User: The target is the chi subunit of DNA polymerase III from Alphaproteobacteria, and the binder is a nanobody.

Target sequence: MRVDFYHLQRSSLEQVLPKLAQMCYSRGLRLLIRTSVEDRAEYLNGLLWTYDANSWLPHGTQKDGYDAEQPVYITSAENNPNNATVVMLTDGGSFDEIKTFERCLNIFDGNDEDAVIQARKLWKSAVEARAEAYYWQQSADGRWEMKASKVPEEEGK

Starting nanobody: QVQLVESGGGLAQAGGSLRLSCAASGRTLSNFIYAWFRQPPGKEREFVAAGYWRSDSTYYADSVKGRFTISRDNAKNTVYLQMNSLKPEDTAVYYCAAHELRPANSPPGEDYWGQGTQVTVSS

The two are predicted to dock like this:
Amino acid sequence: MRVDFYHLQRSSLEQVLPKLAQMCYSRGLRLLIRTSVEDRAEYLNGLLWTYDANSWLPHGTQKDGYDAEQPVYITSAENNPNNATVVMLTDGGSFDEIKTFERCLNIFDGNDEDAVIQARKLWKSAVEARAEAYYWQQSADGRWEMKASKVPEEEGK
Amino acid sequence: QVQLVESGGGLAQAGGSLRLSCAASGRTLSNFIYAWFRQPPGKEREFVAAGYWRSDSTYYADSVKGRFTISRDNAKNTVYLQMNSLKPEDTAVYYCAAHELRPANSPPGEDYWGQGTQVTVSS
């Protein structure tokens, strides 16, 4: 289990989320994007068709059908209908909500105090559960730089 | 294996109409997402429209919404793009794309692209 924390300061969710989703898609990984409310899921569904307009990124929501077949699925529900191995959180979440996935991409707004608190809480829970945790910030030129990591020590042997 | 072949491009006047076709062969598109993209001269390729074969869900870029309509014909295994109220800015090579939707216990399906058809809209 691995959790990557993407601290948004200079870039918006709208600039970062589609690129991360494209990375999952291009690697053949099924992705679940989880939002707090349905309106946000519908907004992101539309965004992913038009974001970086030169990208082909097949995706859908419950309204599109094919829930079990979508390579990228966007939902506000606490389910995993496309059997994704990667979950992306747009509005935070608990470790209990993500522990069944192989990887979590936690995208959070660094200018929102509650989002930062929730991200730190998830970090602590992930580390306590012996998940790998990686924390990323953007440099002035837009590159993601790892600012912290916690990798569990192997036990006995 | 799926092959996609676009046709119906050509020269149009501003305010005119064209209908593009994308004929699929090899397999039926019954479990596919289908889409149109376009590449204007000197620009990167951009999304135009998308739909699902067995769903009524369709999506459009803002620049074409209300003017273009994506559709499909099961019997002909063909995707269409009806382009009305054409503008010079619609000049581009138009590409058909499709993604195979596979069950959750399988790897995601492959993408297929056509070779493109030129649309030129004069003022």
């Amino acid at each position: 289990m691995r959790v990557d924390f993407y601290h948004l300061q200079r870039s918006s969710l709208e600039q970062v989320l589609p690129k991360l989703a494209q990375m999952c898609y291009s690697r053949g990984l099924r992705l679940l994007i989880r939002t707090s409310v349905e309106d946000r899921a519908e907004y992101l569904n539309g965004l992913l068709w038009t974001y970086d307009a030169n990208s082909w990124l097949p995706h859908g929501t419950q309204k599109d059908g094919y829930d079990a077949e979508q390579p990228v699925y966007i939902t506000s529900a606490e389910n995993n209908p496309n059997n994704a191995t990667v979950v992306m959180l747009t509005d935070g979440g608990s470790f209990d909500e993500i522990k069944t996935f192989e990887r979590c991409l936690n995208i959070f707004d660094g200018n929102d105090e509650d989002a930062v608190i929730q991200a730190r809480k998830l970090w602590k829970s992930a580390v306590e559960a012996r998940a790998e945790a990686y924390y990323w910030q953007q440099s002035a030129d837009g590159r993601w730089e790892m600012k912290a990591s916690k990798v569990p020590e192997e036990e006995g042997k | 294996q799926v092959q996609l072949v676009e046709s119906g491009g050509g020269l149009a006047q501003a305010g005119g109409s064209l209908r593009l076709s994308c004929a699929a062969s090899g397999r039926t598109l019954s479990n596919f997402i289908y889409a149109w993209f376009r590449q204007p001269p000197g620009k990167e390729r951009e999304f135009v429209a998308a739909g699902y074969w067995r769903s009524d869900s369709t999506y459009y870029a803002d620049s074409v919404k209300g003017r273009f309509t994506i559709s499909r014909d099961n019997a002909k295994n063909t995707v269409y793009l009806q382009m009305n109220s054409l503008k010079p800015e619609d000049t581009a090579v138009y590409y058909c794309a499709a993604h195979e939707l596979r069950p959750a216990n399988s790897p995601p399906g492959e993408d297929y692209w056509g070779q493109g058809t030129q649309v030129t809209v004069s003022s």

Where do they meet?

Reply: With each chain numbered sequentially, the target's site includes Tyr25, Trp49 and Asp64 on helices, and Trp56, Pro58 and Tyr66 on loops. The nanobody covers it with its three CDR loops and part of its framework. All structures and binding outcomes here are predictions from modelled interfaces, not measurements. Each variant is compared with the reference, the best design so far.

User: Does changing Ala98 to Val, Pro103 to Glu and Pro107 to Trp in CDR3 strengthen binding?

Reply: No, predicted binding stays about the same. Val98 only grazes target Trp56, as alanine does, and Trp107 finds no lasting partner. Glu103 loses a backbone hydrogen bond to target Arg30 and rests against target Glu69, near a like charge. The starting design remains the reference.

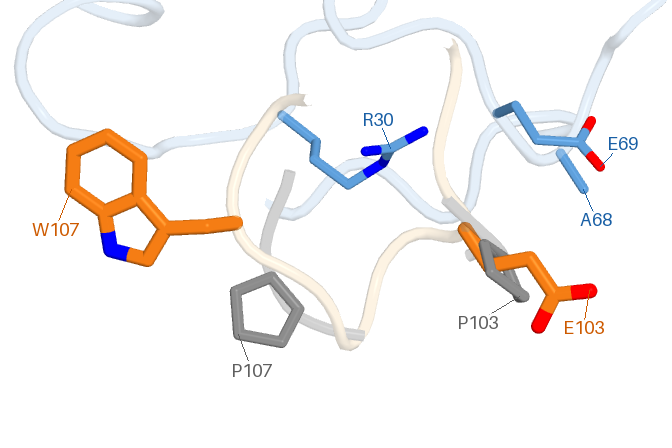
Pro103 to Glu and Pro107 to Trp near target Arg30, Ala68 and Glu69, with old side chains gray, new ones orange and target residues blue. In every panel, a dashed line is a polar contact in that particular model; a bond that most other predictions lack is treated as absent in the text.

User: If the binder carried Tyr59 to Ile, Arg102 to Gly and Ser106 to Val, would binding get stronger?

Reply: No, it is predicted to weaken sharply. In CDR2, Tyr59 hydrogen-bonds to target Asn45 and Asp64 while lying against target Trp49. Isoleucine keeps only the Trp49 contact, and the lost bonds are a likely cost. In CDR3, Gly102 retains the backbone bond to target Arg30, while Val106 drifts out of contact.

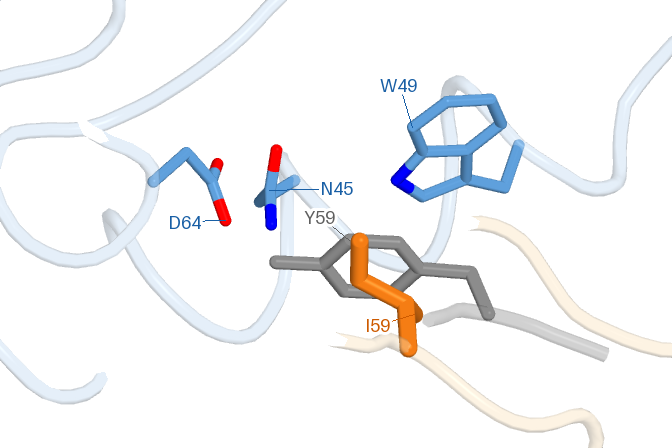
Tyr59 to Ile beside target Asn45, Trp49 and Asp64.

User: Compared with the reference, does the His99 to Tyr version bind better?

Reply: Yes, predicted binding improves, making this the reference. This CDR3 histidine sits against target Tyr25, Trp56 and Pro58. Tyrosine loses the hydrogen bond to Tyr25 but keeps all three neighbours and reaches target Pro71. Its larger ring probably fills this aromatic, proline-rich patch better.

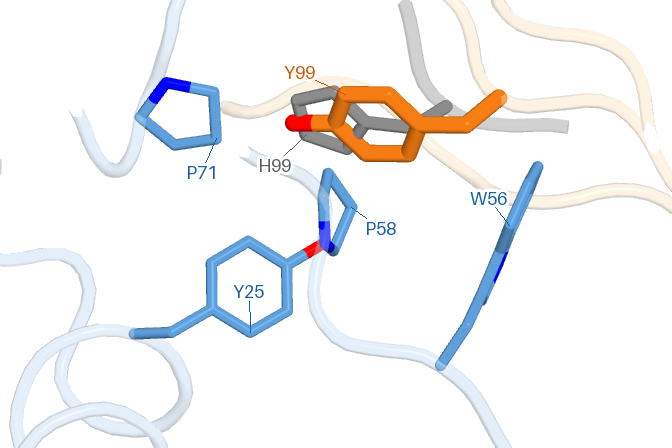
His99 to Tyr among target Tyr25, Trp56, Pro58 and Pro71.

User: Do Ile33 to Gln, Arg102 to Pro and Ala104 to Ser strengthen binding?

Reply: No, computed binding gets much weaker. Ile33, in CDR1, nestles against target Trp49, Trp56 and Pro58. Glutamine gains a hydrogen bond to Trp56 but loses Pro58, and its polar amide may suit these greasy surroundings poorly. Pro102 remains peripheral, while Ser104 trades target Arg30 for Ala68 and Asn83.

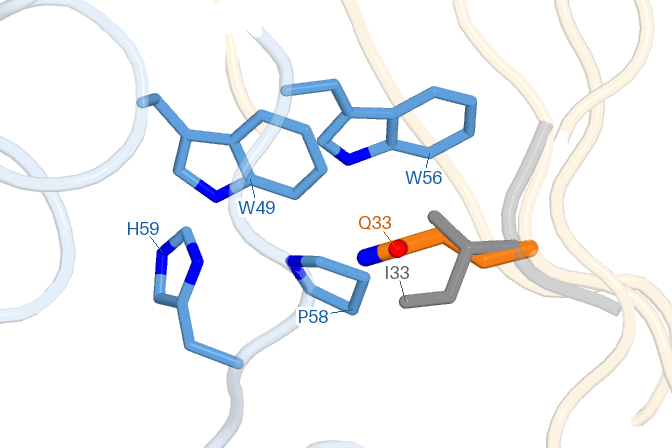
Ile33 to Gln beside target Trp49, Trp56 and Pro58.

User: If Ile33 to Gln and Arg102 to Pro came with Pro103 to His instead, would binding get stronger?

Reply: No, the model again has it weakening greatly. Gln33 hydrogen-bonds to target Trp56 and the target His59 backbone, yet still loses target Pro58. His103 only brushes target Arg30. Added hydrogen bonds apparently cannot make up for what this combination gives away.

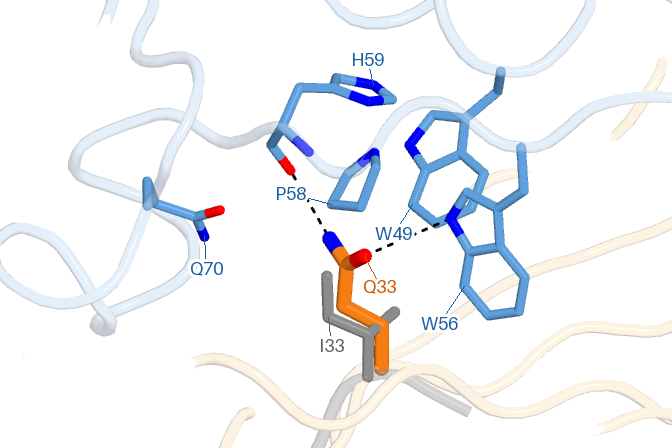
Ile33 to Gln with target Trp49, Trp56, Pro58 and His59.

User: Does a version with Trp53 to Tyr, Ala97 to Phe and Ala104 to Trp improve on the reference?

Reply: No, predicted binding declines. Position 53 in CDR2 hardly meets the target either way. In CDR3, Phe97 presses on target Trp56, and Trp104 adds contacts with target Asn83 and Ala68. However, binder Ala35 loses target Trp56 and binder Ile33 loses target Pro58, so the added bulk may displace existing packing.

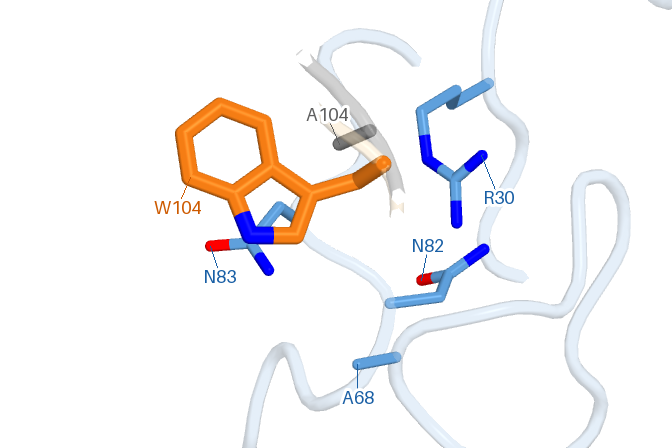
Ala104 to Trp near target Arg30, Ala68 and Asn83.

User: Does Arg102 to Pro alone strengthen binding?

Reply: No, modelled binding gets weaker. Both residues only skim the target near Arg30 and Glu69, but binder Ile33, Leu101 and Ala104 each lose a contact. Proline's rigid backbone may reshape CDR3. The drop is smaller than in the Gln33 variants, suggesting their other replacements add a cost.

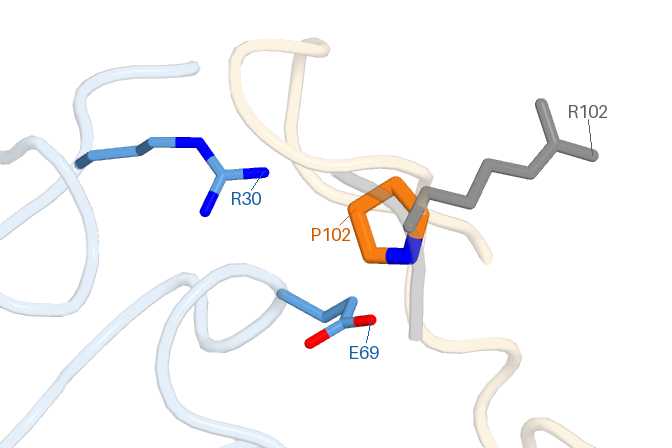
Arg102 to Pro near target Arg30 and Glu69.

User: If the binder carried Tyr52 to Leu, would binding get stronger?

Reply: No, it is expected to weaken sharply. This CDR2 tyrosine lies against target Trp49, Asp64 and Tyr66 and hydrogen-bonds to the target His59 backbone. Leucine loses both Trp49 and that bond. As the only replacement, it points to a need for tyrosine's reach and hydroxyl.

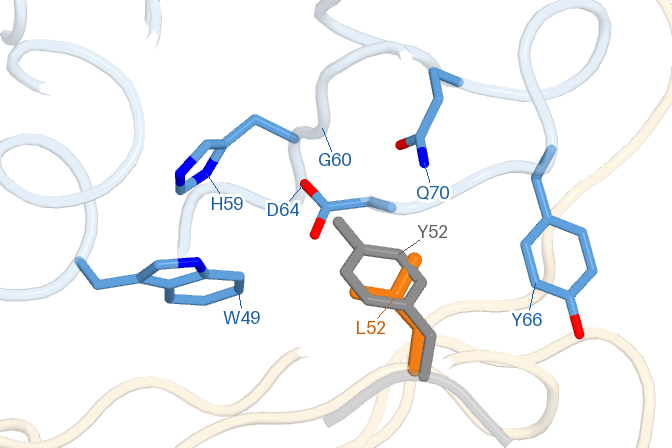
Tyr52 to Leu among target Trp49, His59, Asp64 and Tyr66.

User: Against the reference, is binding improved with Ala50 to Gly, Pro108 to Arg and Asp111 to Leu?

Reply: Yes, computed binding improves, and all three carry forward. In CDR3, Arg108 rests on target Tyr25 and bonds to its backbone, where proline has no stable contact. Leu111 gives target Trp56 a nonpolar neighbour in place of a charge that only grazes it. Gly50 in CDR2 loosens contact with target Trp49. The CDR3 contacts plausibly explain the gain, though no replacement is isolated.

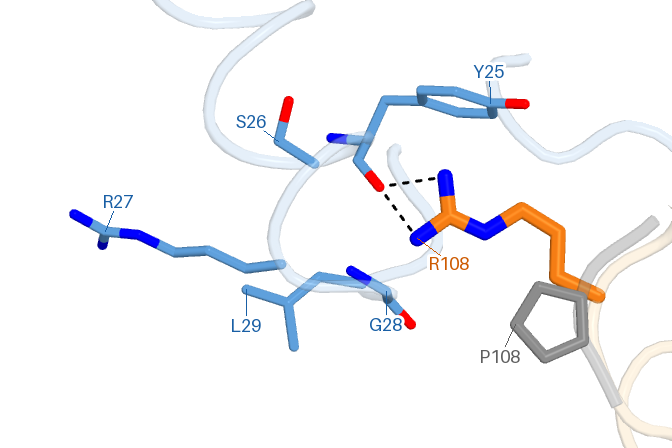
Pro108 to Arg beside target Tyr25, Ser26 and Gly28.

User: On this reference, do Ile33 to Gln, Arg102 to Pro and Ala104 to Ser strengthen binding?

Reply: No, predicted binding is much weaker here too. Of isoleucine's three target partners, Gln33 keeps only Trp56. Pro102 meets target Glu69, but Ser104 slips away from target Arg30 and Asn83. The earlier gains do not rescue this combination.

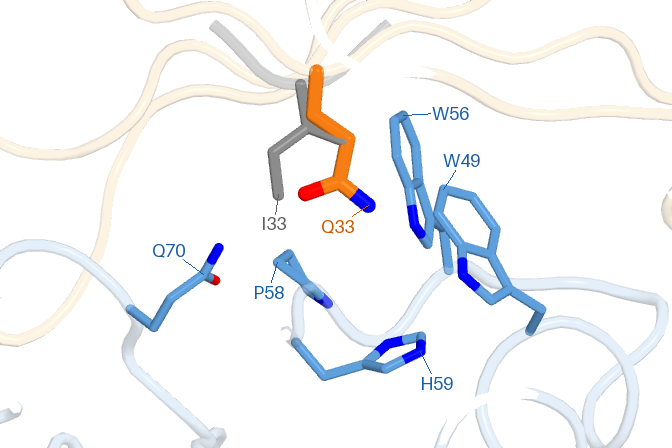
Ile33 to Gln near target Trp49, Trp56 and Pro58.

User: If the binder carried Gly50 to Asn, Tyr52 to Arg and Tyr99 to Arg, would binding get stronger?

Reply: No, it is predicted to be far weaker, and the model cannot place the binder reliably. New contacts are therefore unknown. Both tyrosines pack against target rings in the reference, so exchanging them for flexible, charged side chains plausibly removes two anchors.

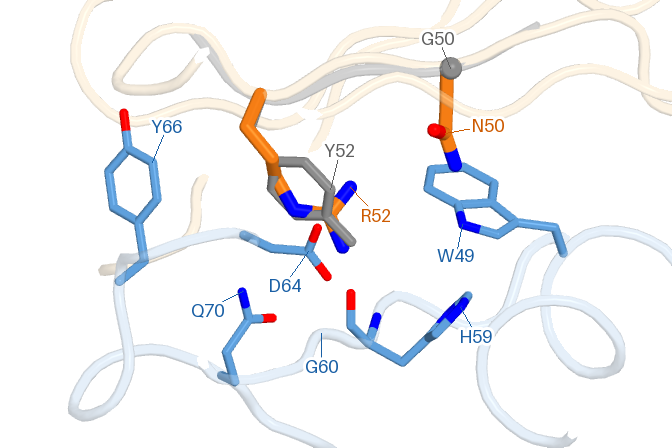
Tyr52 to Arg and Gly50 to Asn, laid onto the earlier design's pose near target Trp49, Asp64 and Tyr66.

User: Does the version with Phe32 to Leu, Tyr99 to Trp and Arg108 to Lys bind better than the reference?

Reply: No, modelled binding declines steeply. Position 32 in CDR1 stays marginal. Trp99 keeps target Tyr25, Trp56 and Pro58 but misses Pro71, and Lys108 loses the bond to Tyr25's backbone. Framework Arg45 also loses backbone bonds to target Asn54. These scattered losses do not single out a cause.

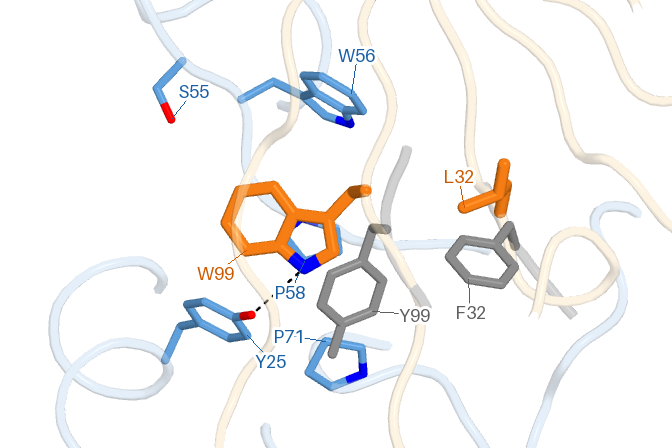
Tyr99 to Trp and Phe32 to Leu, with target Tyr25, Trp56, Pro58 and Pro71.

User: Do Ile33 to Met, Arg54 to Leu and Ser55 to Asp strengthen binding?

Reply: No, computed binding gets much weaker. Met33 keeps isoleucine's partners. In CDR2, Leu54 loses arginine's side-chain hydrogen bond to target Tyr66. Asp55 loses serine's bond to the target Lys63 backbone and puts a negative charge beside target Asp64, so repulsion may add to the damage.

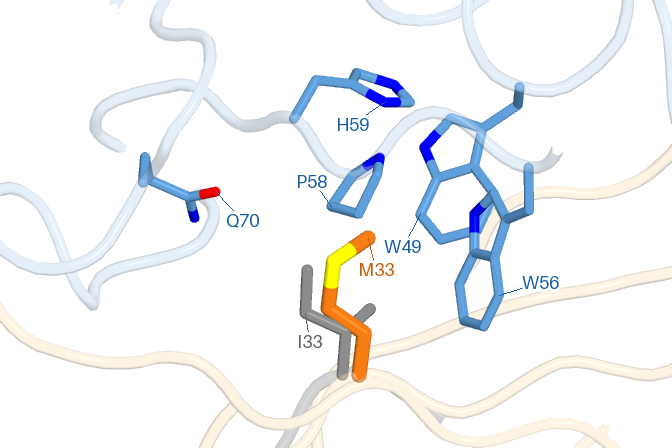
Ile33 to Met beside target Trp49, Trp56 and Pro58.

User: If the binder carried Arg102 to Thr, Pro103 to Tyr and Leu111 to Tyr, would binding get stronger?

Reply: Yes, it is predicted to get stronger, and this becomes the reference. Tyr111 keeps leucine's contact with target Trp56, bonds to its backbone and reaches target Pro58. Thr102 and Tyr103 turn glancing contacts into backbone hydrogen bonds with target Arg30, and Tyr103 leans on target Glu69. Any of the three could contribute.

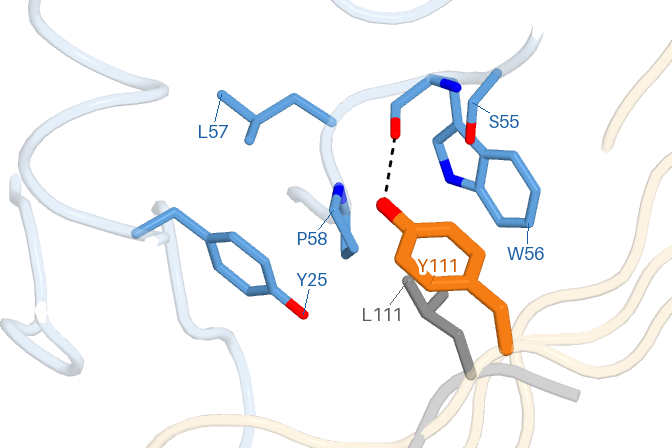
Leu111 to Tyr near target Tyr25, Trp56 and Pro58.

User: Compared with that reference, is binding improved by Ser30 to Glu, Tyr59 to Phe and Tyr111 to Trp?

Reply: No, predicted binding falls sharply. Glu30 in CDR1 keeps serine's backbone bond to target Tyr66. Phe59 still packs but cannot bond to target Asn45 or Asp64, while Trp111 loses target Pro58 and the bond to target Trp56. Both tyrosine replacements remove a hydroxyl, suggesting that a ring alone is insufficient.

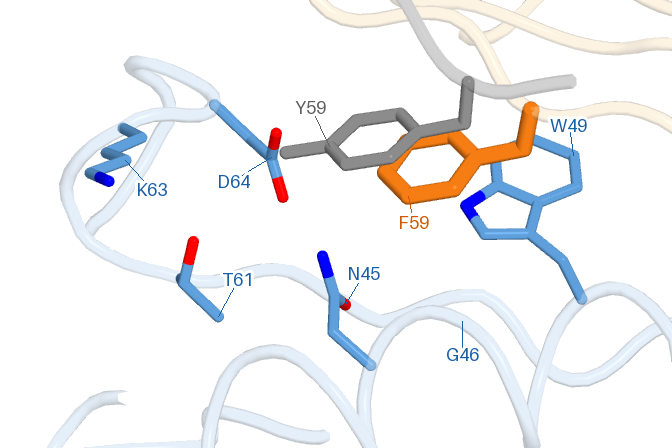
Tyr59 to Phe beside target Asn45, Trp49 and Asp64.

User: Do Phe32 to Tyr, Ile33 to Phe and Ala97 to Leu strengthen binding?

Reply: No, modelled binding gets much weaker. Tyr32 moves from the margin to contact target Trp56, Pro58, His59, Tyr66 and Gln70. Yet Phe33 loses target Pro58, and both Leu97 and framework Phe37 pull away from target Trp56. Crowding may disrupt the fit despite the new contacts.

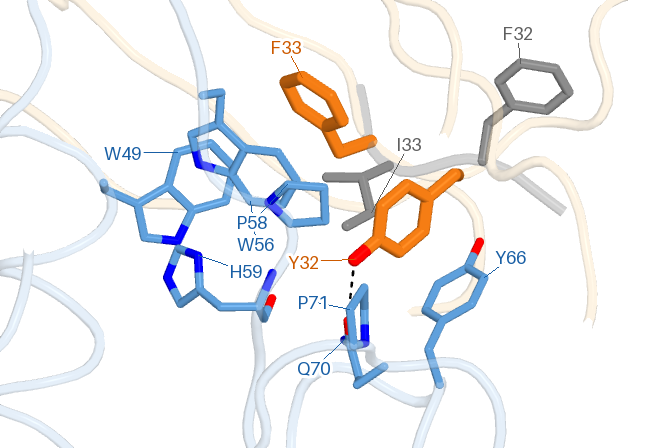
Phe32 to Tyr and Ile33 to Phe among target Trp49, Trp56, Pro58 and Tyr66.

User: Which design is best overall?

Reply: The one carrying Ala50 to Gly, His99 to Tyr, Arg102 to Thr, Pro103 to Tyr, Pro108 to Arg and Asp111 to Tyr. It is predicted to bind far better than the start, with a confidently modelled interface.

Its sequence: QVQLVESGGGLAQAGGSLRLSCAASGRTLSNFIYAWFRQPPGKEREFVAGGYWRSDSTYYADSVKGRFTISRDNAKNTVYLQMNSLKPEDTAVYYCAAYELTYANSPRGEYYWGQGTQVTVSS

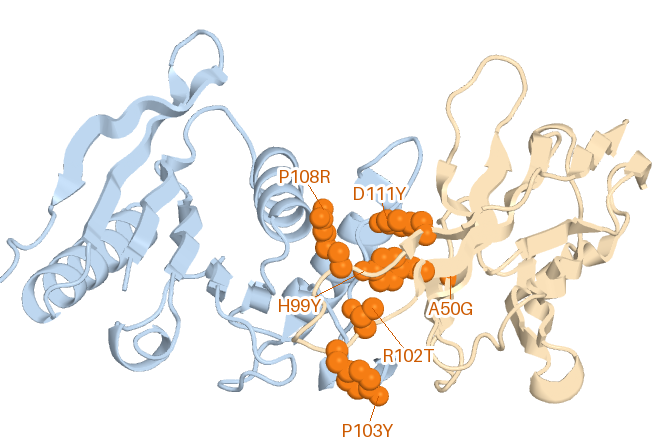
The whole final complex, with the target pale blue, the binder pale orange and side chains that differ from the start as orange spheres.

User: What does this target want from a binder?

Reply: The predictions favor close packing around target Trp49, Trp56 and Pro58, supplied by the binder's Ile33, Tyr99, Tyr111 and framework aromatics. They favor binder tyrosines at 52 and 59, which combine packing with hydrogen bonds around target Asp64. At the edges, they favor binder Arg108 near target Tyr25, binder Arg54 on target Tyr66, and CDR3 backbone bonds to target Arg30.

Single replacements give the firmest advice for the binder: keep Tyr52, prefer tyrosine to histidine at 99, and avoid proline at 102. More tentatively, combined replacements argue against glutamine at 33, bulk at 97, losing the hydroxyl at 59 or 111, and an acidic side chain next to target Asp64.